The target was the PABC domain of Arabidopsis thaliana polyadenylate-binding protein 3: PISKLTSSLASASPADRTRMLGEQLYPLVERHEPLHVAKVTGMLLEMDQAEILHLMESPEALKSKVSEALDVLRLSVD

The starting binder was a nanobody: QVQLVESGGGLVQAGGSLRLSCAASGFTFKFSTIAWYRQAPGKQRELVAAILSSGGTDYADFVKGRFTISRGNAKNTVYLQMNSLSVEDTAVYYCATEVLGPSGLGTDYWGQGTQVTVSS

Here is the predicted structure of the unmutated complex.
């Protein structure tokens, strides 16, 4: 649950916060983008923690942000 | 360090079968998508099959049910069973993964490749 995650994040080092957020985001991102999960997750981890937590609670916001990240990724490849 | 090592390639007659293995180390297998790609001389590298951390699979259209990707998490190994091979399947086959590093950076890693040659 998000409340347990928020409590754990408050006591974690900055590096551990990034890892913890990434571990929670990864399976959610995978539902929308199966082939570029790690890169998209990494791009989302650049946002503020509050925005990241919002994405975890809002499937539509997450879907939209994943799509934006994919557009950026595909343009940089092309 | 992240390592992917392919094995199982070789020479096979058309209609035959091969089983490729991709041994993975140096990352959390649980949070990885591992894919097989191939590249024939003069052609661009193309996706063959992928297996997700969830266990879901995805195949290129040209596979047409002939190949099966599977994952042995206990052995940190991904397999590609290739059946009904034709000359057009001749290529170097690579396994690849995207790894989310501890700093949150997603990075591509590739194996060295294994040659598959299908003779008539």
């Amino acid at each position: 649950p998000i409340s347990k995650l928020t409590s754990s994040l408050a006591s974690a080092s900055p590096a551990d916060r990034t890892r913890m957020l990434g571990e929670q985001l990864y399976p959610l991102v995978e539902r929308h983008e199966p082939l570029h999960v790690a890169k998209v997750t990494g791009m989302l981890l650049e946002m503020d923690q509050a925005e990241i937590l919002h994405l975890m609670e809002s499937p539509e916001a997450l879907k939209s942000k994943v799509s934006e990240a994919l557009d950026v990724l595909r343009l940089s490849v092309d | 360090q992240v390592q992917l090592v392919e094995s199982g390639g070789g020479l096979v007659q058309a209609g035959g079968s091969l089983r490729l293995s991709c041994a993975a180390s140096g990352f959390t297998f649980k949070f990885s998508t591992i894919a097989w790609y191939r590249q024939a001389p003069g052609k661009q590298r193309e996706l063959v099959a992928a297996i997700l951390s969830s266990g879901g699979t995805d195949y290129a259209d040209f596979v047409k049910g002939r190949f099966t990707i599977s994952r042995g998490n206990a052995k940190n190994t991904v397999y590609l069973q290739m059946n009904s091979l034709s000359v057009e399947d001749t290529a170097v086959y690579y396994c690849a993964t995207e790894v989310l590093g501890p700093s949150g950076l997603g990075t591509d890693y590739w194996g060295q490749g294994t040659q598959v040659t299908v003779s008539s």

The site comprised helical target residues between Ala15 and Leu45, together with the loop from Glu33 to His36. The nanobody's CDR1 lay against target Glu23 and Tyr26, CDR2 against Glu30 and Pro34, and CDR3 around Ala38 and Lys39. Numbering runs sequentially along each chain and follows no antibody scheme.

Every structure and binding effect described here was computed, not measured. Each step mutated the baseline, meaning the best binder so far.

## Step 1: Ser53→Thr, Leu100→Phe, Gly106→Tyr

Ser53 hydrogen-bonded to target Glu30, Leu100 packed against target Gly22, Ala38, Thr41 and Leu45, and Gly106 grazed target Ala38 and Lys39. With these mutations, the modelled complex seemed more loosely bound, and the baseline stood. No reliable pose emerged. Two new aromatic rings may have crowded the helices.

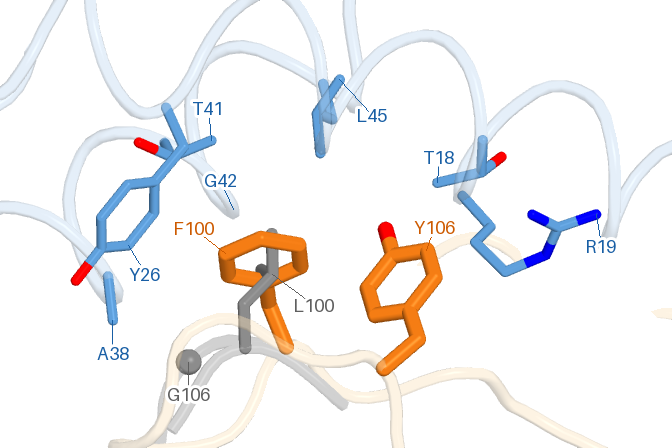
Leu100→Phe and Gly106→Tyr near target Tyr26, Ala38 and Leu45, with old side chains gray, new ones orange and target residues blue. In every panel, a dashed line is a polar contact in that particular model; some don't hold up in repeat predictions, and the text doesn't count them.

## Step 2: Asp58→Leu

Asp58, in CDR2, had no consistent target contact. Relative to the baseline, leucine made the predicted interaction stronger and was kept. It packed against target Pro34 and Leu35, a nonpolar patch that probably suited a hydrocarbon better than a carboxylate.

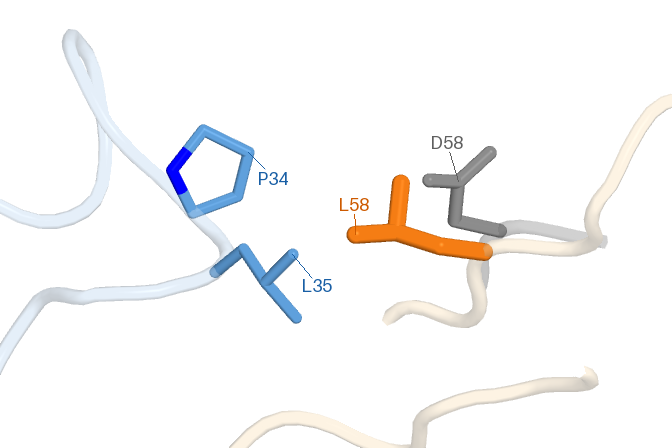
Asp58→Leu beside target Pro34 and Leu35.

## Step 3: Gly106→Ala

Gly106, in CDR3, only brushed target Ala38 and Lys39. With alanine, predicted binding improved greatly, and the mutation was carried forward. Ala106 packed against both residues, while binder Pro102 gained contact with target Arg19. The added methyl probably filled a small gap, and replacing a flexible glycine may also have steadied the loop.

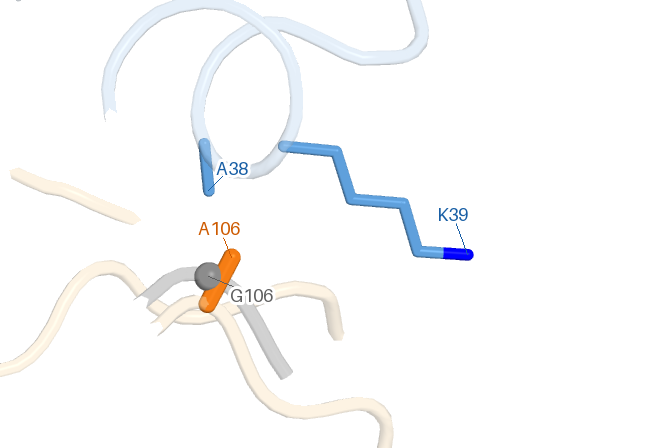
Gly106→Ala beside target Ala38 and Lys39.

## Step 4: Lys30→Arg

Lys30, in CDR1, scarcely reached target Tyr26. The mutation was predicted to be roughly binding-neutral and was not kept. Arginine made the same glancing contact, as might be expected when one long, positive side chain replaces another at the rim.

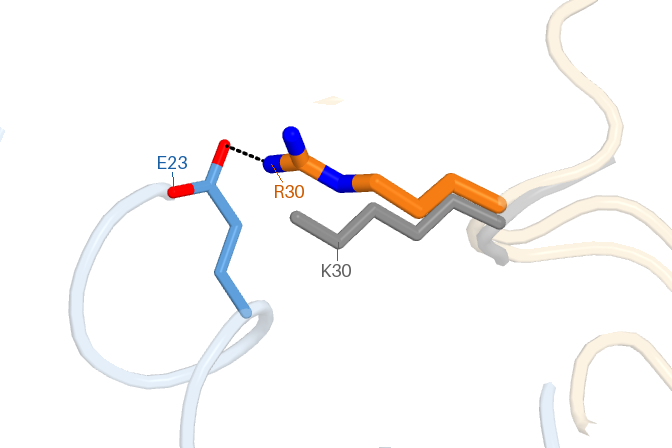
Lys30→Arg shown with target Glu23.

## Step 5: Ser32→Ala

Ser32, in CDR1, hydrogen-bonded through its backbone to target Tyr26. With alanine, the modelled complex seemed about as tightly bound, so the baseline stayed. The backbone bond survived, suggesting that the serine hydroxyl contributed little.

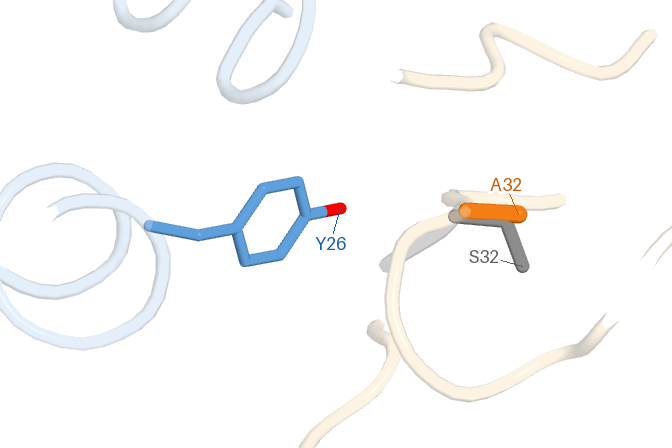
Ser32→Ala beside target Tyr26.

## Step 6: Leu58→Asn, Gly104→Pro, Ala106→Ser

Leu58 rested on target Pro34 and Leu35, Gly104 skimmed target Thr18, Gly42 and Leu45, and Ala106 sat against target Ala38 and Lys39. Together the mutations made the predicted interaction far weaker than the baseline's. The pose was uncertain. Polar groups at two packing positions, or a proline distorting CDR3, could have been responsible.

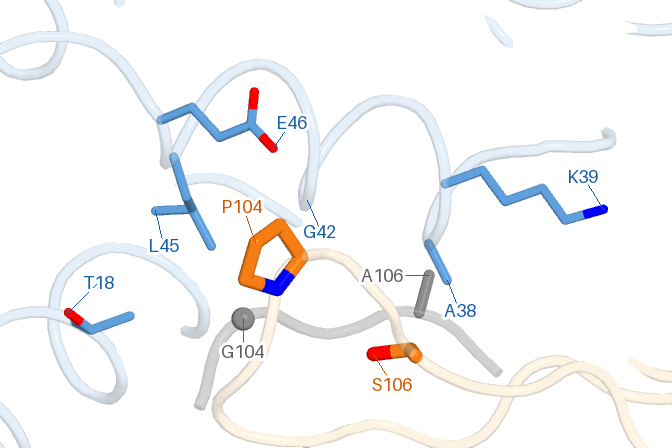
Gly104→Pro and Ala106→Ser, overlaid on the baseline pose, near target Thr18, Ala38, Lys39 and Leu45.

## Step 7: Ser32→Ala, Ile34→Thr, Leu52→His

Ser32 made its backbone bond to target Tyr26, Ile34 in CDR1 had no lasting target contact, and Leu52 in CDR2 packed against target Glu30 and Pro34. With all three mutations, predicted binding improved, and this variant became the baseline.

His52 still lay against Glu30 and added a hydrogen bond to the Pro34 backbone. Ala32 kept its bond, and Thr34 stayed out of the interface. Histidine's ability to both pack and hydrogen-bond is a plausible explanation, but it was never tested alone.

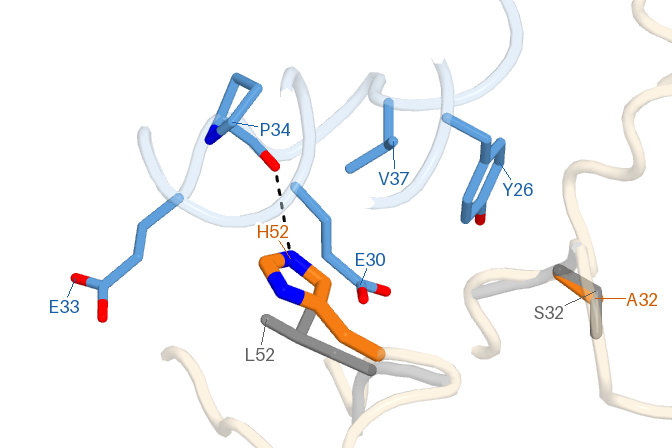
Leu52→His and Ser32→Ala near target Tyr26, Glu30 and Pro34.

## Step 8: Lys30→Arg, Ala32→Gln, His52→Thr

Lys30 grazed target Tyr26, Ala32 bonded to it through the backbone, and His52 engaged target Glu30 and Pro34. The combination was a predicted loss for binding. Arg30 brushed target Glu23, and Gln32 kept the backbone bond. Thr52 touched both of histidine's partners but hydrogen-bonded to Glu30 instead of the Pro34 backbone. Neighboring binder residues gained contacts, so the contacts did not readily explain the loss.

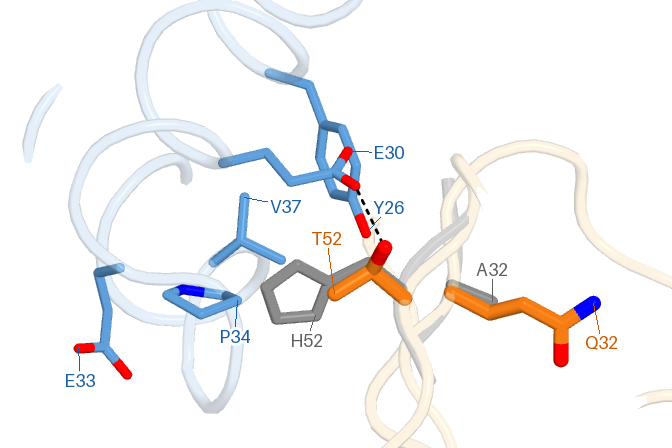
His52→Thr and Ala32→Gln near target Tyr26, Glu30 and Pro34.

## Step 9: Ser53→Ala

Ser53, in CDR2, hydrogen-bonded to target Glu30 through both backbone and side chain. With alanine, the computed complex seemed about as tightly bound, and serine stayed. The side-chain bond disappeared, but binder Ser54 gained bonds to Glu30, which probably compensated.

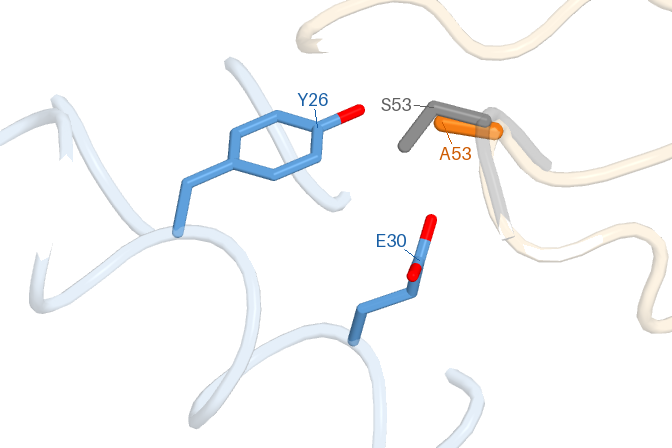
Ser53→Ala near target Tyr26 and Glu30.

## Step 10: Thr33→Met

Thr33, in CDR1, lightly touched target Tyr26, Leu35 and Val37. Relative to the baseline, methionine made the predicted interaction weaker. It did pack against Leu35, but the longer side chain may have fitted poorly in a confined space.

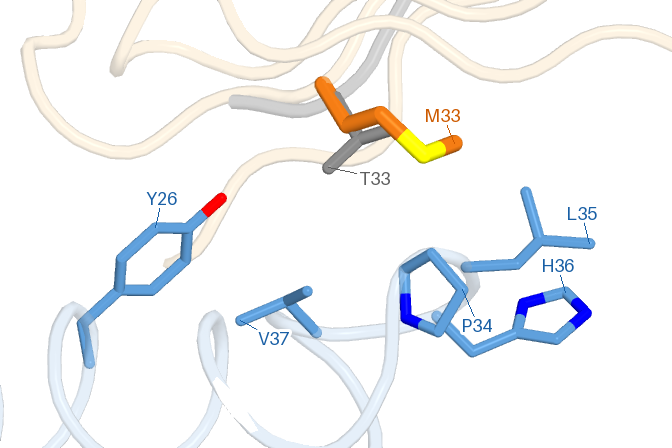
Thr33→Met among target Tyr26, Leu35 and Val37.

## Step 11: Lys30→Leu, Val99→Leu, Ala106→Val

Lys30 and Val99 grazed target Tyr26 and Ala38 respectively, while Ala106 packed against target Ala38 and Lys39. With these mutations, predicted binding weakened sharply. Leu30 reached target Arg19, Leu99 had no stable contact, and Val106 retained both partners. Valine may have been too bulky there, although the contacts did not identify a cause.

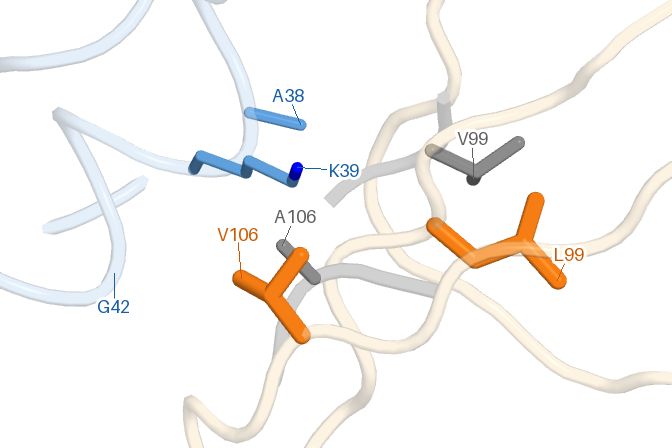
Ala106→Val and Val99→Leu near target Ala38, Lys39 and Gly42.

## Step 12: Ala32→Ser, Ala50→Val, Pro102→Ala

Ala32 bonded to target Tyr26, Ala50 in CDR2 just reached target Leu35, and Pro102 packed against target Arg19 with a hydrogen bond between their backbones. The set was a computed loss for binding. Ser32 kept its bond, whereas Ala102 kept only the packing. Val50 met Leu35, but binder Leu58 lost that contact. Either this exchange or the missing Arg19 bond might have mattered.

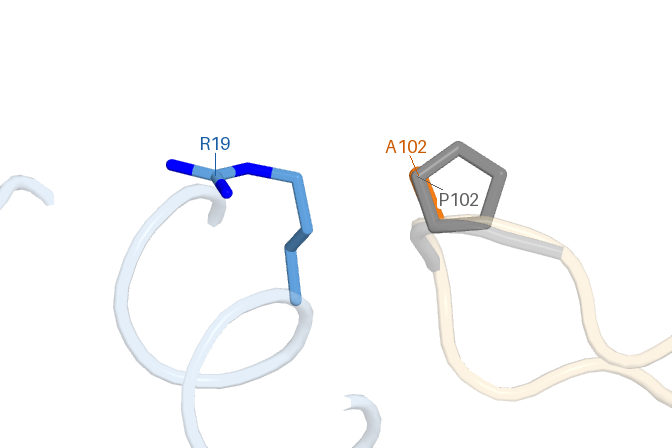
Pro102→Ala beside target Arg19.

## Step 13: Phe31→Asn, Leu100→Phe, Ala106→Phe

Phe31 lay against target Glu23 and Tyr26, Leu100 against target Gly22, Tyr26, Ala38 and Thr41, and Ala106 against target Ala38 and Lys39. With these mutations, the modelled complex seemed far more loosely bound. The binder could not be placed reliably. Removing a ring from CDR1 and forcing two into CDR3 could both have hurt.

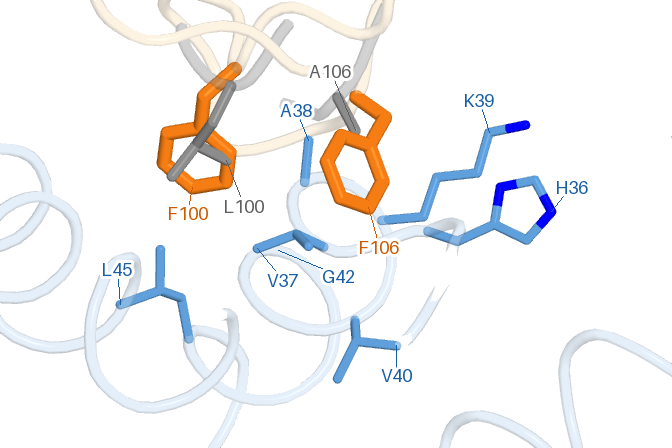
Leu100→Phe and Ala106→Phe, overlaid on the baseline pose, near target Ala38, Lys39 and Leu45.

## Step 14: Phe31→Ile

Phe31, in CDR1, covered target Glu23 and Tyr26. Compared with the baseline, isoleucine made the predicted interaction much weaker. It touched the same residues, so the partners alone did not explain the drop. A flat aromatic ring probably matched this surface better than a branched aliphatic group.

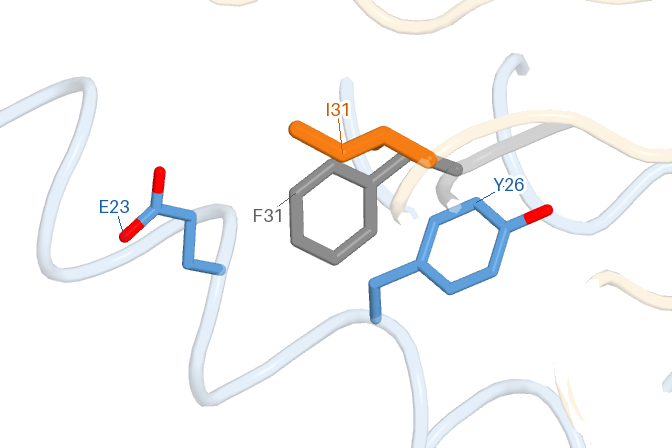
Phe31→Ile beside target Glu23 and Tyr26.

## Step 15: Leu58→Ile

Leu58 packed against target Leu35. With isoleucine, predicted binding held roughly steady, and leucine was retained. Ile58 made the same contact, suggesting that nonpolar character mattered more here than exact shape.

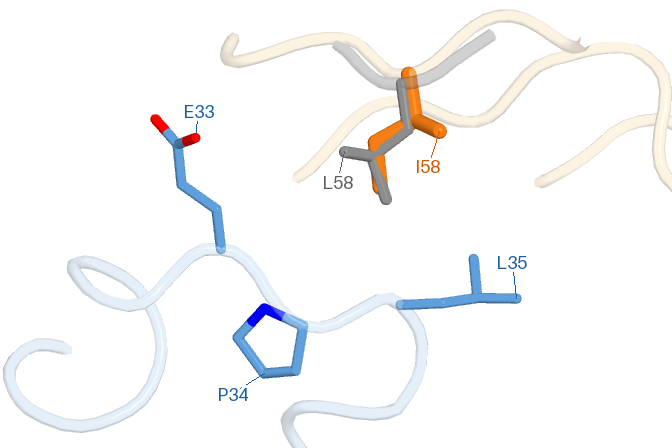
Leu58→Ile near target Glu33, Pro34 and Leu35.

## Step 16: Thr33→Tyr

Thr33 made only slight contact with target Tyr26, Leu35 and Val37. Tyrosine was a large predicted loss for binding, and it yielded no dependable pose. Alongside the methionine result, this suggested limited room, since the bigger replacement cost more.

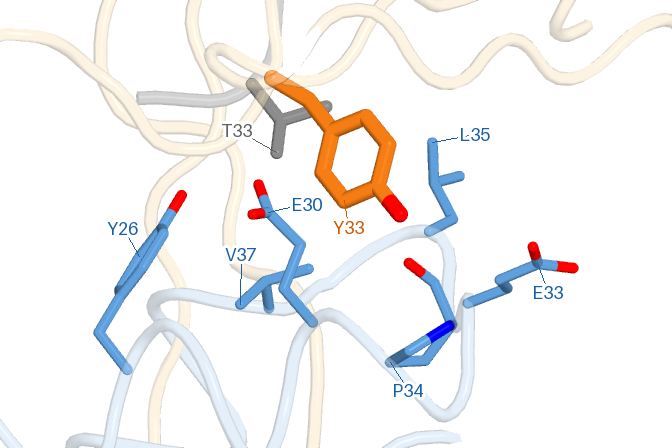
Thr33→Tyr, overlaid on the baseline pose, among target Tyr26, Leu35 and Val37.

## Step 17: Phe31→Arg, Glu98→Tyr, Leu100→Arg

Phe31 and Leu100 both packed against target Tyr26 and nearby residues. Glu98, in CDR3, hydrogen-bonded to target His36 and the backbone of Val37, Ala38 and Lys39, and formed a salt bridge with Lys39. With these mutations, the computed complex seemed much more loosely bound. Its pose was unresolved. Losing the carboxylate and putting charges at two nonpolar positions were both plausible causes.

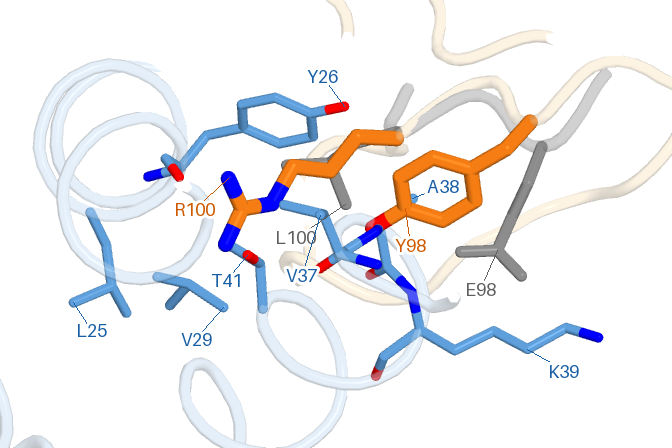
Glu98→Tyr and Leu100→Arg, overlaid on the baseline pose, near target Tyr26, Val37, Ala38 and Lys39.

## Step 18: Ala50→Arg, Leu58→Gln, Asp108→Gly

Ala50 grazed target Leu35, Leu58 packed against it, and Asp108 in CDR3 formed a salt bridge with target Lys39. Relative to the baseline, the trio made the predicted interaction far weaker. No trustworthy pose was found. Polar groups around Leu35, the removal of a partner for Lys39, or both may have contributed.

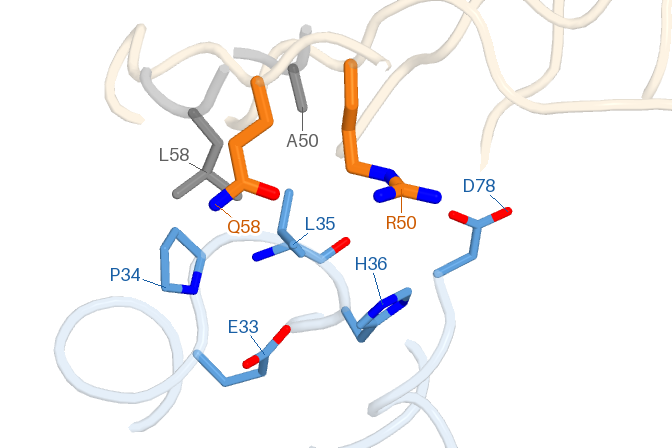
Leu58→Gln and Ala50→Arg near target Pro34, Leu35 and His36.

## Step 19: His52→Asp, Val99→Gly, Pro102→Gly

His52 engaged target Glu30 and Pro34, Val99 brushed target Ala38, and Pro102 held target Arg19. With these mutations, predicted binding weakened greatly. The new contacts could not be assigned. Aspartate might have repelled Glu30, and two glycines might have made CDR3 too flexible.

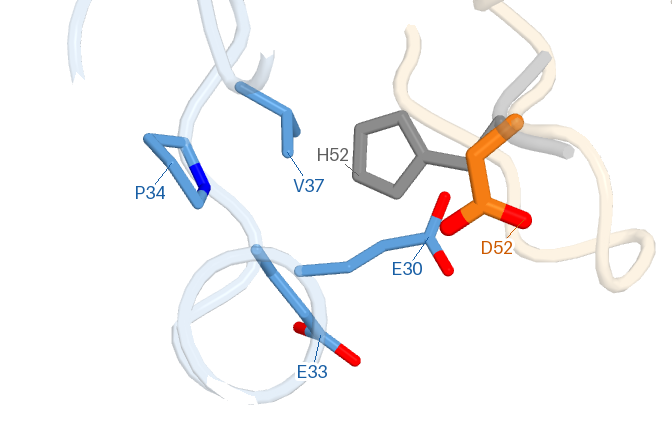
His52→Asp, overlaid on the baseline pose, near target Glu30, Glu33 and Pro34.

## What the predictions favored

The best design was the variant from step 7: QVQLVESGGGLVQAGGSLRLSCAASGFTFKFATTAWYRQAPGKQRELVAAIHSSGGTLYADFVKGRFTISRGNAKNTVYLQMNSLSVEDTAVYYCATEVLGPSGLATDYWGQGTQVTVSS

It carried Ser32→Ala, Ile34→Thr, Leu52→His, Asp58→Leu and Gly106→Ala. It was predicted to bind far better than the start, and its interface was modelled with confidence.

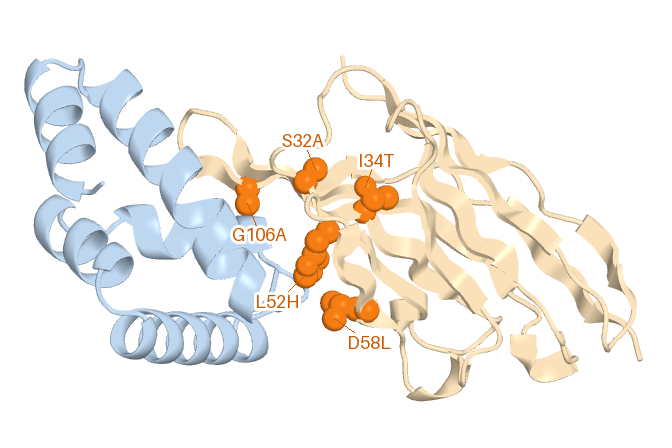
The final complex, with the target pale blue, the binder pale orange and side chains that differ from the start as orange spheres.

Single mutations gave the clearest lessons. The predictions favored an aromatic ring at binder position 31 against target Glu23 and Tyr26, leucine or isoleucine at 58 against target Leu35, and alanine at 106 against target Ala38 and Lys39. At position 33, compact threonine outperformed both larger residues.

Other preferences rested on contacts and combined mutations, so they were less certain. The best model used binder Glu98 and Asp108 to pair with target Lys39, with Glu98 also bonding to the backbone at the start of that helix. Binder Leu100 packed between the target helices, Pro102 met target Arg19, His52 spanned target Glu30 and Pro34, and framework Leu47 added packing on target Leu35. Binder positions 30, 32 and 53 tolerated conservative changes.

The predictions argued against enlarging Thr33 or giving up the Phe31 ring. More tentatively, they disfavored polar residues at 58, anything larger than alanine at 106, phenylalanine or arginine at 100, and loss of the acidic residues in CDR3.